# Tuning a nanobody against a Leptospira hydrolase

The starting design is a nanobody aimed at a dehalogenase-like hydrolase from Leptospira, whose sequence here may cover just one domain.

Target: MSGVLFAFDLMDTLIKDPFHSALYKMLPNESREKFIQGRERNAFIEFEKGQIEEDEFLERFYLPEYRNGGLPDPKKIKDFMFSKIRLIPETVEIVKLLKANGNKIVLASNYSVWYKELQKFTEMQEVFSQFDQLYFSCELGVRKPAEEYFQWIQTDYPGMRYVLIDDNATNVEAAGYIGWDTFQFDPKKPSQLGEFFRDQFPNYL

Starting nanobody: QVQLQESGGGLVQAGGSLRLSCAASGNISDLGVMGWYRQAPGKEREFVAAINSSGRTKYADSVKGRFTISRDNAKNTVYLQMNSLKPEDTAVYYCASLPNNYWGQGTQVTVSS

Here is the predicted structure of the unmutated complex.
């Protein structure tokens, strides 16, 4: 065993999810329920796997029965999501400290080709530059929690101790099942990440 | 459980080509990332190539541009096309199913100069 690989999730780990932090503020409470119920989950997953193009995803954004009933235009939702990027400073600081100390770190994200929209922001360019590799599900054709997502990363970094930092319980559980160490990040309690590193990895920051 | 059987190894002159096959049988629903590894005498096993279930591939730097991994899901078979072979490619080549650490018995490739 020749070292440690730290893998970081993107949404609600490095940056705040704009659907929760911004979209809910724009919708009346009644519309929020309809928005959640009306989204087409298969289109979202296909887009995250790079299986459909943006135009098809936007057309299929809502289930058919919700497409003409008072919910926001998917194109406007996209624009809103990228109007402002909100970093989670505690996570970004840890990533920078790990990089400065010579550690191997990768990004492990379920995300669509819209990561290219994120790359247009200087602060995201800086964040992405900290990582040795970026593993977007749209580029791999597979997504977390599939075991092969994590195993693909292992083929680039064989024989290491792998650590996943991810807010999603299902992803954390899947990585743990195949022998990764894990930390379930809580974006509402971001200081817990520093505590985790001080307790479990005291010499790595 | 999965069984992996390599074939296609042999003796070849430098600059030549070989195609290795890896047939999988058993509970093949466990196949995800498939790979080729090699081990020369007295050396540790090293990575050669991998392919995931969506067809994305990767290669060790030493074989990029010369080797091609592919899979035929209908036949549950993974291939390694090896072109422009060099004496340093001489090794036992192993097929692996990486999620569950299944390995074939290996097939010898010998490249003479």
């Amino acid at each position: 065993m020749s070292g440690v690989l730290f893998a970081f999730d993107l949404m609600d780990t490095l940056i705040k999810d704009p659907f929760h932090s911004a979209l809910y503020k724009m919708l009346p409470n009644e519309s929020r329920e309809k928005f959640i119920q009306g989204r087409e989950r298969n289109a979202f997953i296909e887009f995250e796997k790079g299986q459909i193009e943006e135009d098809e995803f936007l057309e299929r954004f809502y289930l058919p029965e919700y497409r003409n009933g008072g919910l926001p235009d998917p194109k406007k939702i996209k624009d809103f999501m990228f109007s402002k990027i909100r970093l989670i400073p505690e996570t970004v600081e840890i990533v920078k400290l790990l990089k400065a100390n010579g550690n191997k770190i990768v990004l492990a994200s379920n995300y669509s080709v819209w990561y290219k929209e994120l790359q247009k922001f200087t602060e995201m360019q800086e964040v992405f530059s900290q990582f040795d590799q970026l593993y977007f599900s749209c580029e791999l054709g597979v997504r977390k929690p599939a075991e092969e997502y994590f195993q693909w990363i292992q083929t680039d970094y064989p024989g290491m101790r792998y650590v996943l930092i991810d807010d999603n319980a299902t992803n954390v559980e899947a990585a743990g099942y195949i022998g990764w160490d894990t930390f379930q990040f809580d974006p509402k309690k971001p200081s817990q990440l520093g505590e985790f590193f001080r307790d479990q990895f005291p010499n790595y920051l | 459980q999965v069984q992996l059987q390599e074939s296609g190894g042999g003796l070849v002159q430098a600059g030549g080509s070989l195609r290795l096959s890896c047939a999988a049988s058993g509970n093949i629903s466990d196949l995800g990332v498939m790979g080729w590894y090699r081990q020369a005498p007295g050396k540790e096993r090293e990575f050669v190539a991998a392919i995931n279930s969506s067809g994305r591939t990767k290669y060790a730097d030493s074989v990029k541009g010369r080797f091609t991994i592919s899979r035929d899901n209908a036949k549950n078979t993974v291939y390694l096309q090896m072109n422009s072979l060099k004496p340093e490619d001489t090794a036992v080549y192993y097929c692996a199913s990486l999620p569950n650490n299944y390995w074939g018995q290996g097939t010898q490739v010998t490249v003479s100069s």

Structures and outcomes alike are computed, so every effect on binding is a prediction rather than a measurement. Numbering runs sequentially along each chain, with no antibody scheme, and every residue mentioned above 130 belongs to the target.

The nanobody sits against a helical patch around the target's W152, mostly through CDR2. Its N52, R56 and K58 pack on that tryptophan, while S53 and S54 add hydrogen bonds nearby. V33 in CDR1 lies against E148 and W152, and P99 in CDR3 rests on Q151. Each step is compared with the parent sequence, the best design up to that point.

1. What does S53→L + R56→Y do to CDR2? S53 hydrogen-bonds to the target's E148, while R56 bonds to the E139 backbone and packs on L140 and W152. The variant ranks far worse than the parent sequence and has no reliable pose. Losing a hydroxyl and a positive charge near an acidic residue may be costly, though the two changes cannot be separated.

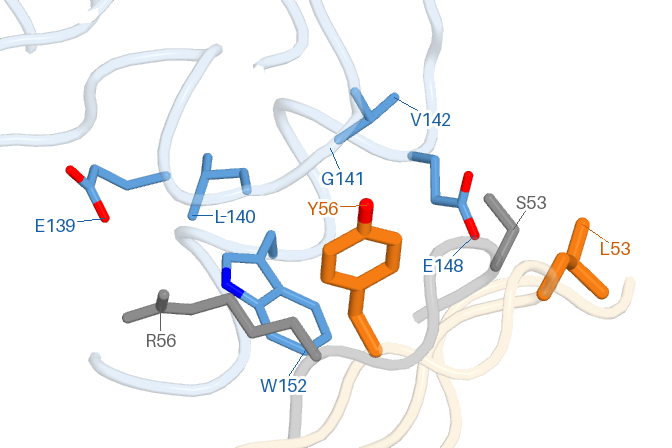
S53→L + R56→Y near the target's L140, E148 and W152, with old side chains in gray, new ones in orange and target residues in blue. Here and below, any dashes link polar atoms that lie close in one sampled model; the text counts only contacts that most of the models share.

2. How does N52→E + R56→Q fare? N52 bonds to the L140 backbone and shares the target's W152 with R56. This pair scores far below the parent, and its placement is uncertain. Adding an acid while removing a base plausibly sets up repulsion with E148.

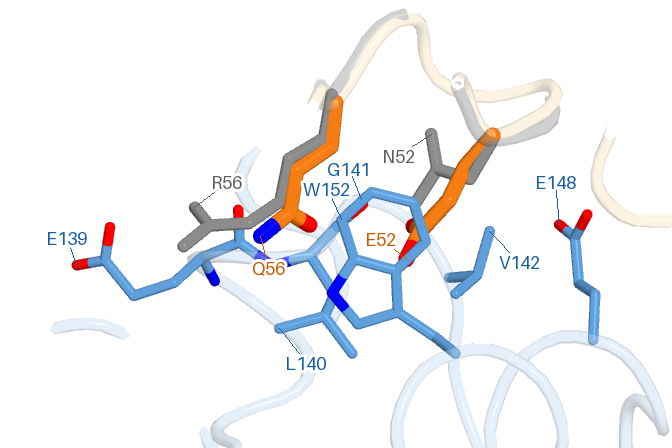
N52→E + R56→Q, laid onto the parent's pose near the target's L140, E148 and W152.

3. What about T57→I alone? This CDR2 threonine only grazes the target's W152. The change ranks worse. Isoleucine makes the same faint contact, and R56 even gains a hydrogen bond to the C138 backbone, so the contacts do not explain the drop.

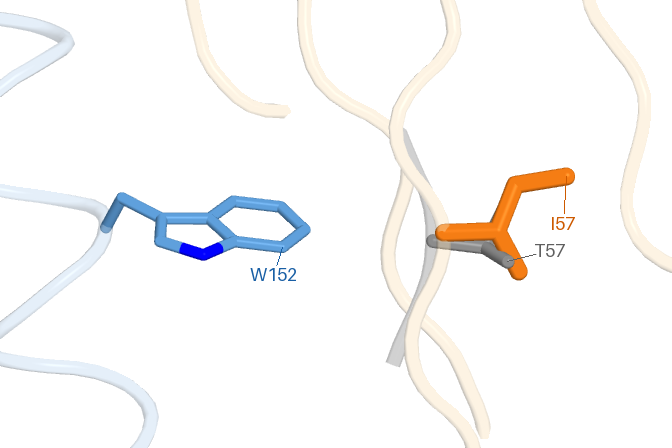
T57→I beside the target's W152.

4. What happens with S54→L + T57→I? S54 bonds to the target's L140 backbone and packs on G141, while T57 skims W152. The design scores far below the parent, with no dependable docking. T57→I is already unfavorable alone, and leucine may add to the cost by replacing a small hydrogen-bonding group with bulk.

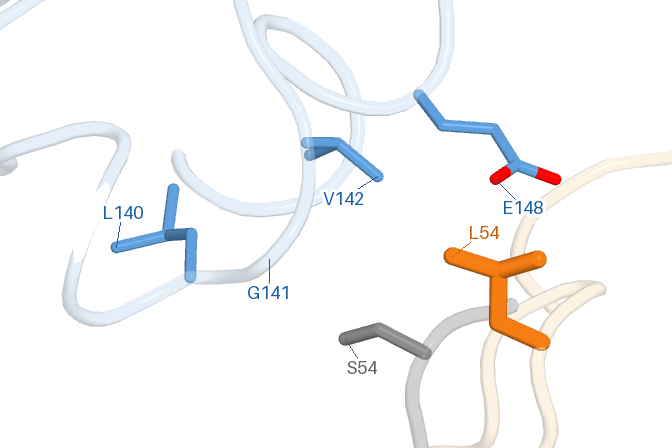
S54→L near the target's L140, G141, V142 and E148.

5. How does the interface take A50→L + S53→F? In CDR2, A50 brushes the target's W152 and S53 bonds to E148. The result ranks far worse, and the model cannot place it with confidence. Both side chains grow, so crowding is a possible cause, as is the missing serine hydroxyl.

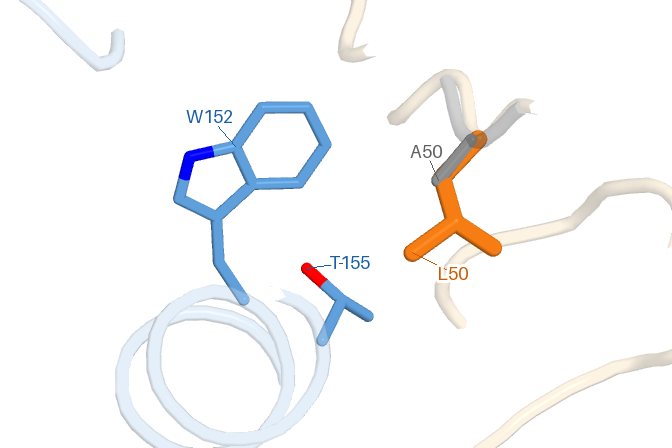
A50→L, laid onto the parent's pose beside the target's W152 and T155.

6. What does L98→F + N100→D do in CDR3? L98 lightly touches the target's Q151 and T155, and N100 has no lasting contact. The pair ranks better and becomes the parent sequence. F98 packs on Q151, Q154, T155 and P158, and V33 gains contacts with Q151 and T155, although N52 and S54 lose their bonds to L140. The broad ring lying along the helix is the likelier contributor, since D100 makes no steady contact, but neither change is tested alone.

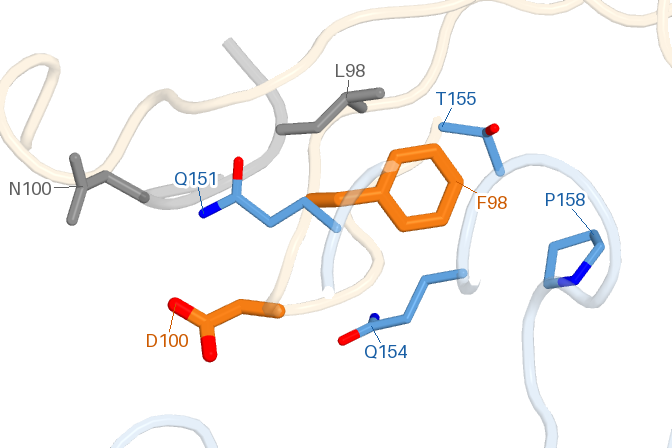
L98→F + N100→D, with the target's Q151, Q154, T155 and P158.

7. Where does V33→I + K58→S lead? V33 now packs on the target's E148, Q151, W152 and T155, and its backbone bonds to Q151. K58 packs on W152, hydrogen-bonds to its backbone and to T155, and forms a salt bridge with D156. The variant scores far below the parent and yields no trustworthy pose. Isoleucine may overfill a snug spot, or serine may be too short to stand in for lysine.

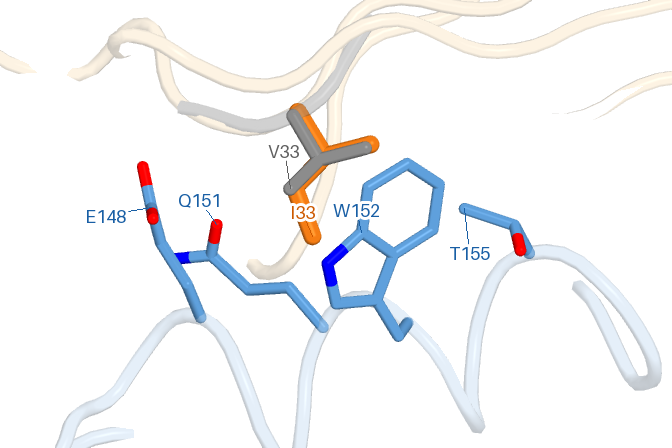
V33→I, laid onto the parent's pose among the target's E148, Q151, W152 and T155.

8. Does D30→N matter? This CDR1 aspartate has no steady contact with the target. The change scores above the parent and is carried forward. N30 makes no steady contact either, while S53 loses its bonds to E148 and K58 its bond to the W152 backbone, so contacts do not account for the gain. Removing a negative charge may help opposite a patch that includes E147 and E148.

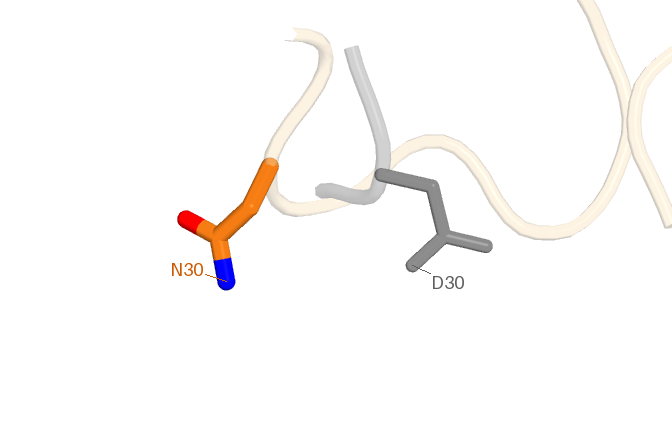
D30→N, with no target residue close enough to be drawn.

9. How does T57→I behave in this parent? The threonine still sits at the fringe of the target's W152. As in step 3, the change ranks worse. Isoleucine adds no contact, so perhaps the threonine hydroxyl serves the nanobody's own structure or its hydration.

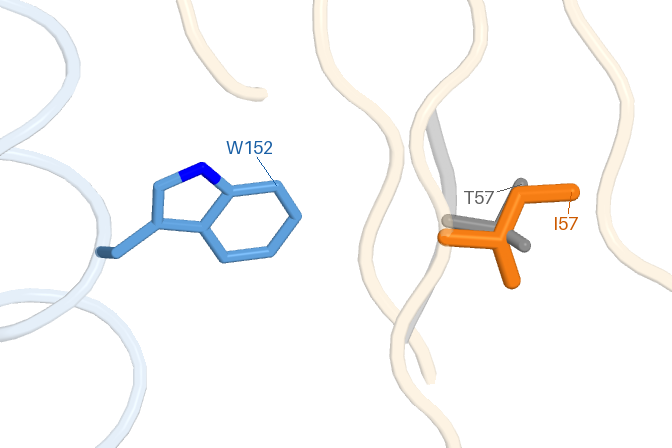
T57→I next to the target's W152.

10. What comes of F98→H + P99→Y? F98 covers the target's Q151, Q154, T155 and P158, while P99 packs on Q151 and I178 and bonds to Q154 through its backbone. The pair ranks far worse. The pose shifts, leaving H98 just brushing Q151 and Y99 on Q151 and T155, and framework residue Y37 loses its hold on T155 and P158. CDR2 regains bonds to L140 and E148, but these apparently cannot offset the lost packing.

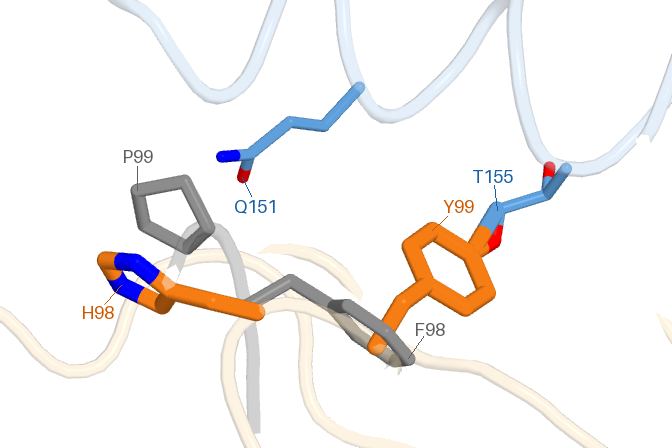
F98→H + P99→Y near the target's Q151 and T155, with the old binder laid onto the new pose.

11. How does K58→R + P99→A compare? K58 engages the target's W152, T155 and D156, and P99 meets Q151, Q154 and I178. The design falls far below the parent. R58 keeps the lysine's contacts and adds a bond to the W152 backbone, whereas A99 hardly reaches Q151. That points to the loss of proline, which both packs and stiffens the loop, as the likelier cause.

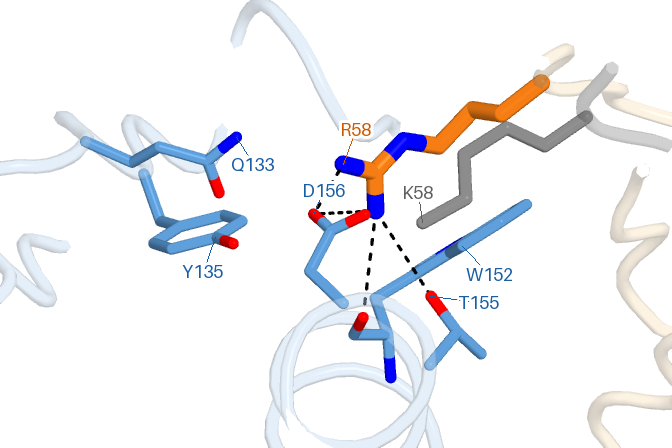
K58→R near the target's W152, T155 and D156.

12. What is the effect of I51→L + N101→D? I51 in CDR2 skims the target's W152, and N101 in CDR3 bonds to the G159 backbone. This variant ranks far worse. L51 remains marginal, D101 loses the hydrogen bond, and N52 and R56 give up some packing. Aspartate cannot donate a side-chain hydrogen bond as asparagine does, which may explain part of the drop.

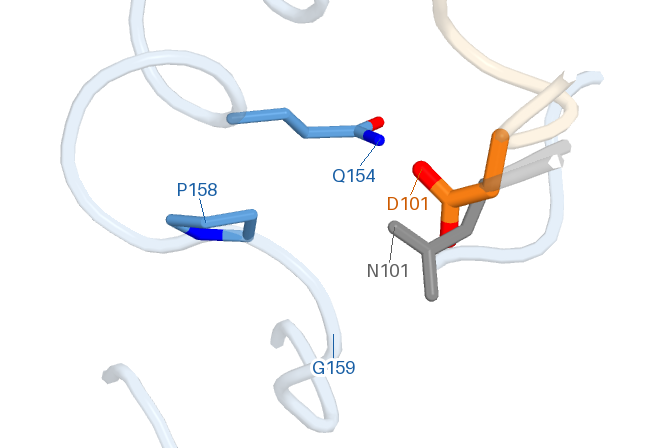
N101→D near the target's Q154, P158 and G159.

13. What about V33→I + K58→W? V33 rests on the target's Q151, W152 and T155, and K58 reaches W152, T155 and D156. The pair scores far below the parent, without a convincing pose. V33→I is shared with step 7, but both steps also remove the positive charge at 58, so either could be responsible.

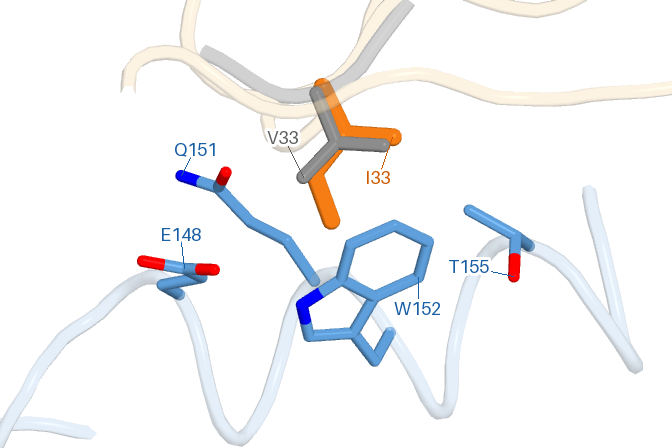
V33→I, laid onto the parent's pose near the target's Q151, W152 and T155.

14. How do two aromatics, N52→Y + K58→F, fare? N52 now bonds to the target's E148 and packs on it and W152, while K58 pairs with D156 and touches W152 and T155. The variant ranks far worse, and its position is unresolved. The rings may crowd W152, and phenylalanine offers nothing to the polar groups nearby.

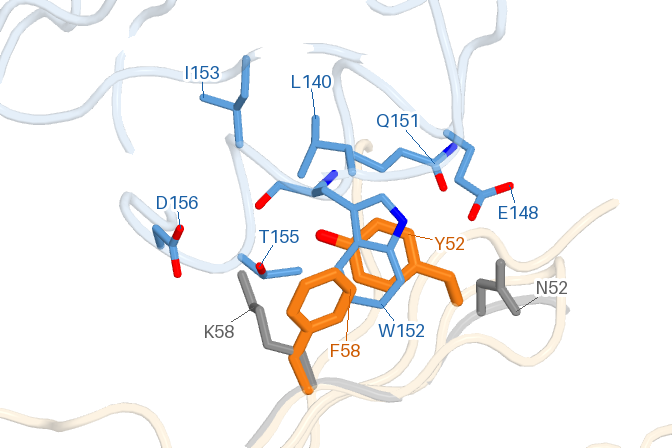
N52→Y + K58→F, laid onto the parent's pose near the target's E148, W152, T155 and D156.

15. What follows from G32→F + P99→A? G32 in CDR1 grazes the target's Q151, and P99 contacts Q151, Q154 and I178. The design scores far below the parent. F32 packs on E147, E148 and Q151, and N30 gains hydrogen bonds, but A99 only brushes E147 and Q151. Losing proline may outweigh the new contacts, though replacing glycine could also strain CDR1.

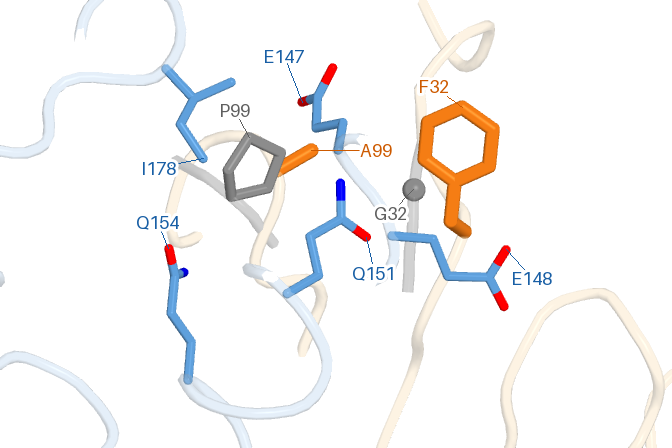
G32→F + P99→A, with the target's E147, E148, Q151, Q154 and I178.

16. How does F98→L + P99→I turn out? The two old residues together cover the target's Q151, Q154, T155, P158 and I178. Their replacements rank far worse, with no pose that can be trusted. Both are hydrophobic, which suggests that ring shape or loop rigidity matters beyond hydrophobicity alone.

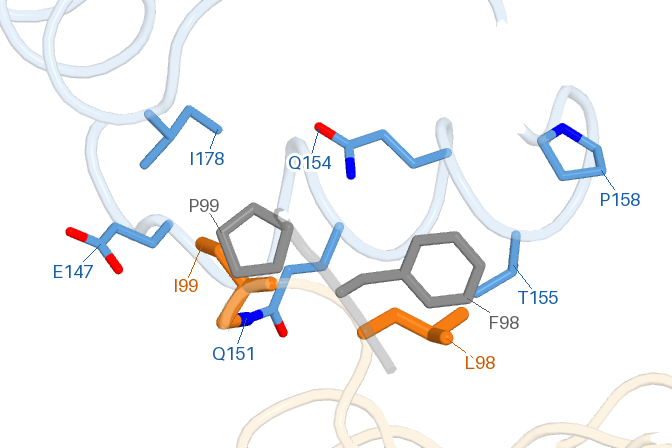
F98→L + P99→I near the target's Q151, Q154, T155, P158 and I178.

17. What does N52→S + K58→R bring? N52 touches the target's E148 and W152, and K58 touches W152, T155 and D156. The pair ranks better and is kept. S52 retains the bond and packing with E148, and R56 gains a bond to the G141 backbone. R58 packs on W152 but loses the T155 bond and the D156 salt bridge, so neither looks essential. The smaller serine may let CDR2 settle differently, though the credit cannot be divided.

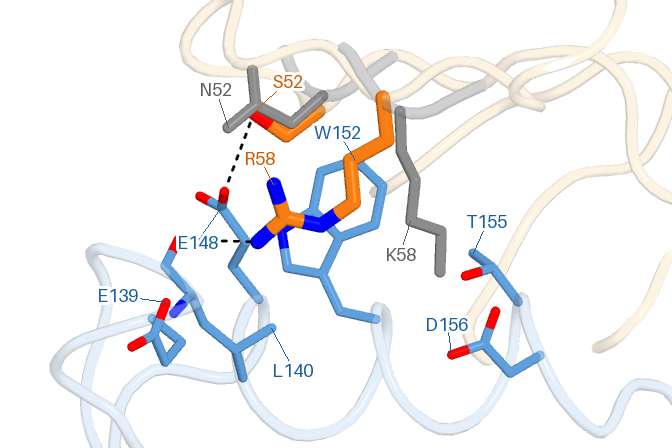
N52→S + K58→R near the target's E148, W152, T155 and D156.

The best design overall comes from step 17 and carries D30→N + N52→S + K58→R + L98→F + N100→D. It ranks far better than the start, and its predicted interface is confident.

Final nanobody: QVQLQESGGGLVQAGGSLRLSCAASGNISNLGVMGWYRQAPGKEREFVAAISSSGRTRYADSVKGRFTISRDNAKNTVYLQMNSLKPEDTAVYYCASFPDNYWGQGTQVTVSS

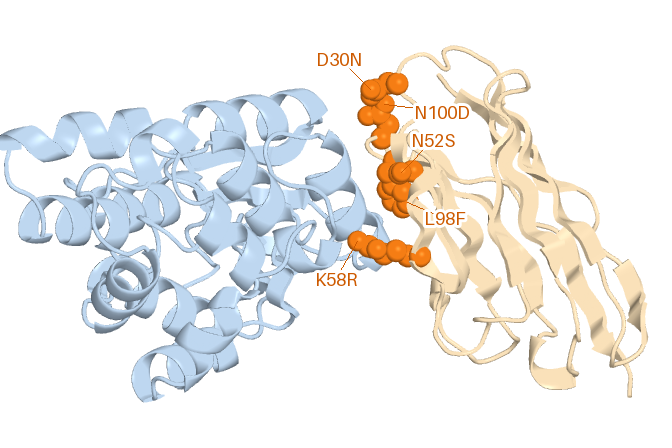
The final complex, with the target in pale blue, the nanobody in pale orange and the side chains that differ from the start as orange spheres.

The predictions favor a binder that covers the target's helix from E148 to T155 and reaches the loop beyond. In CDR3, that means an aromatic F98 spanning Q151 to P158, with a rigid P99 against Q151 and I178. Compact V33 and A50 sit against W152, flanked by the long, positive side chains at 56 and 58. Small polar residues at 52 and 54 hydrogen-bond to E148, which also forms a salt bridge with R56. From the framework, Y37 bonds to the T155 backbone and W103 packs on P158.

The predictions also favor asparagine over aspartate at 30 and threonine over isoleucine at 57, both tested alone. The other cautions come from paired changes and are less certain: avoid replacing P99, adding bulk at 33, 50 or 52–54, removing the positive charge at 56 or 58, or placing an acid at 52 or 101.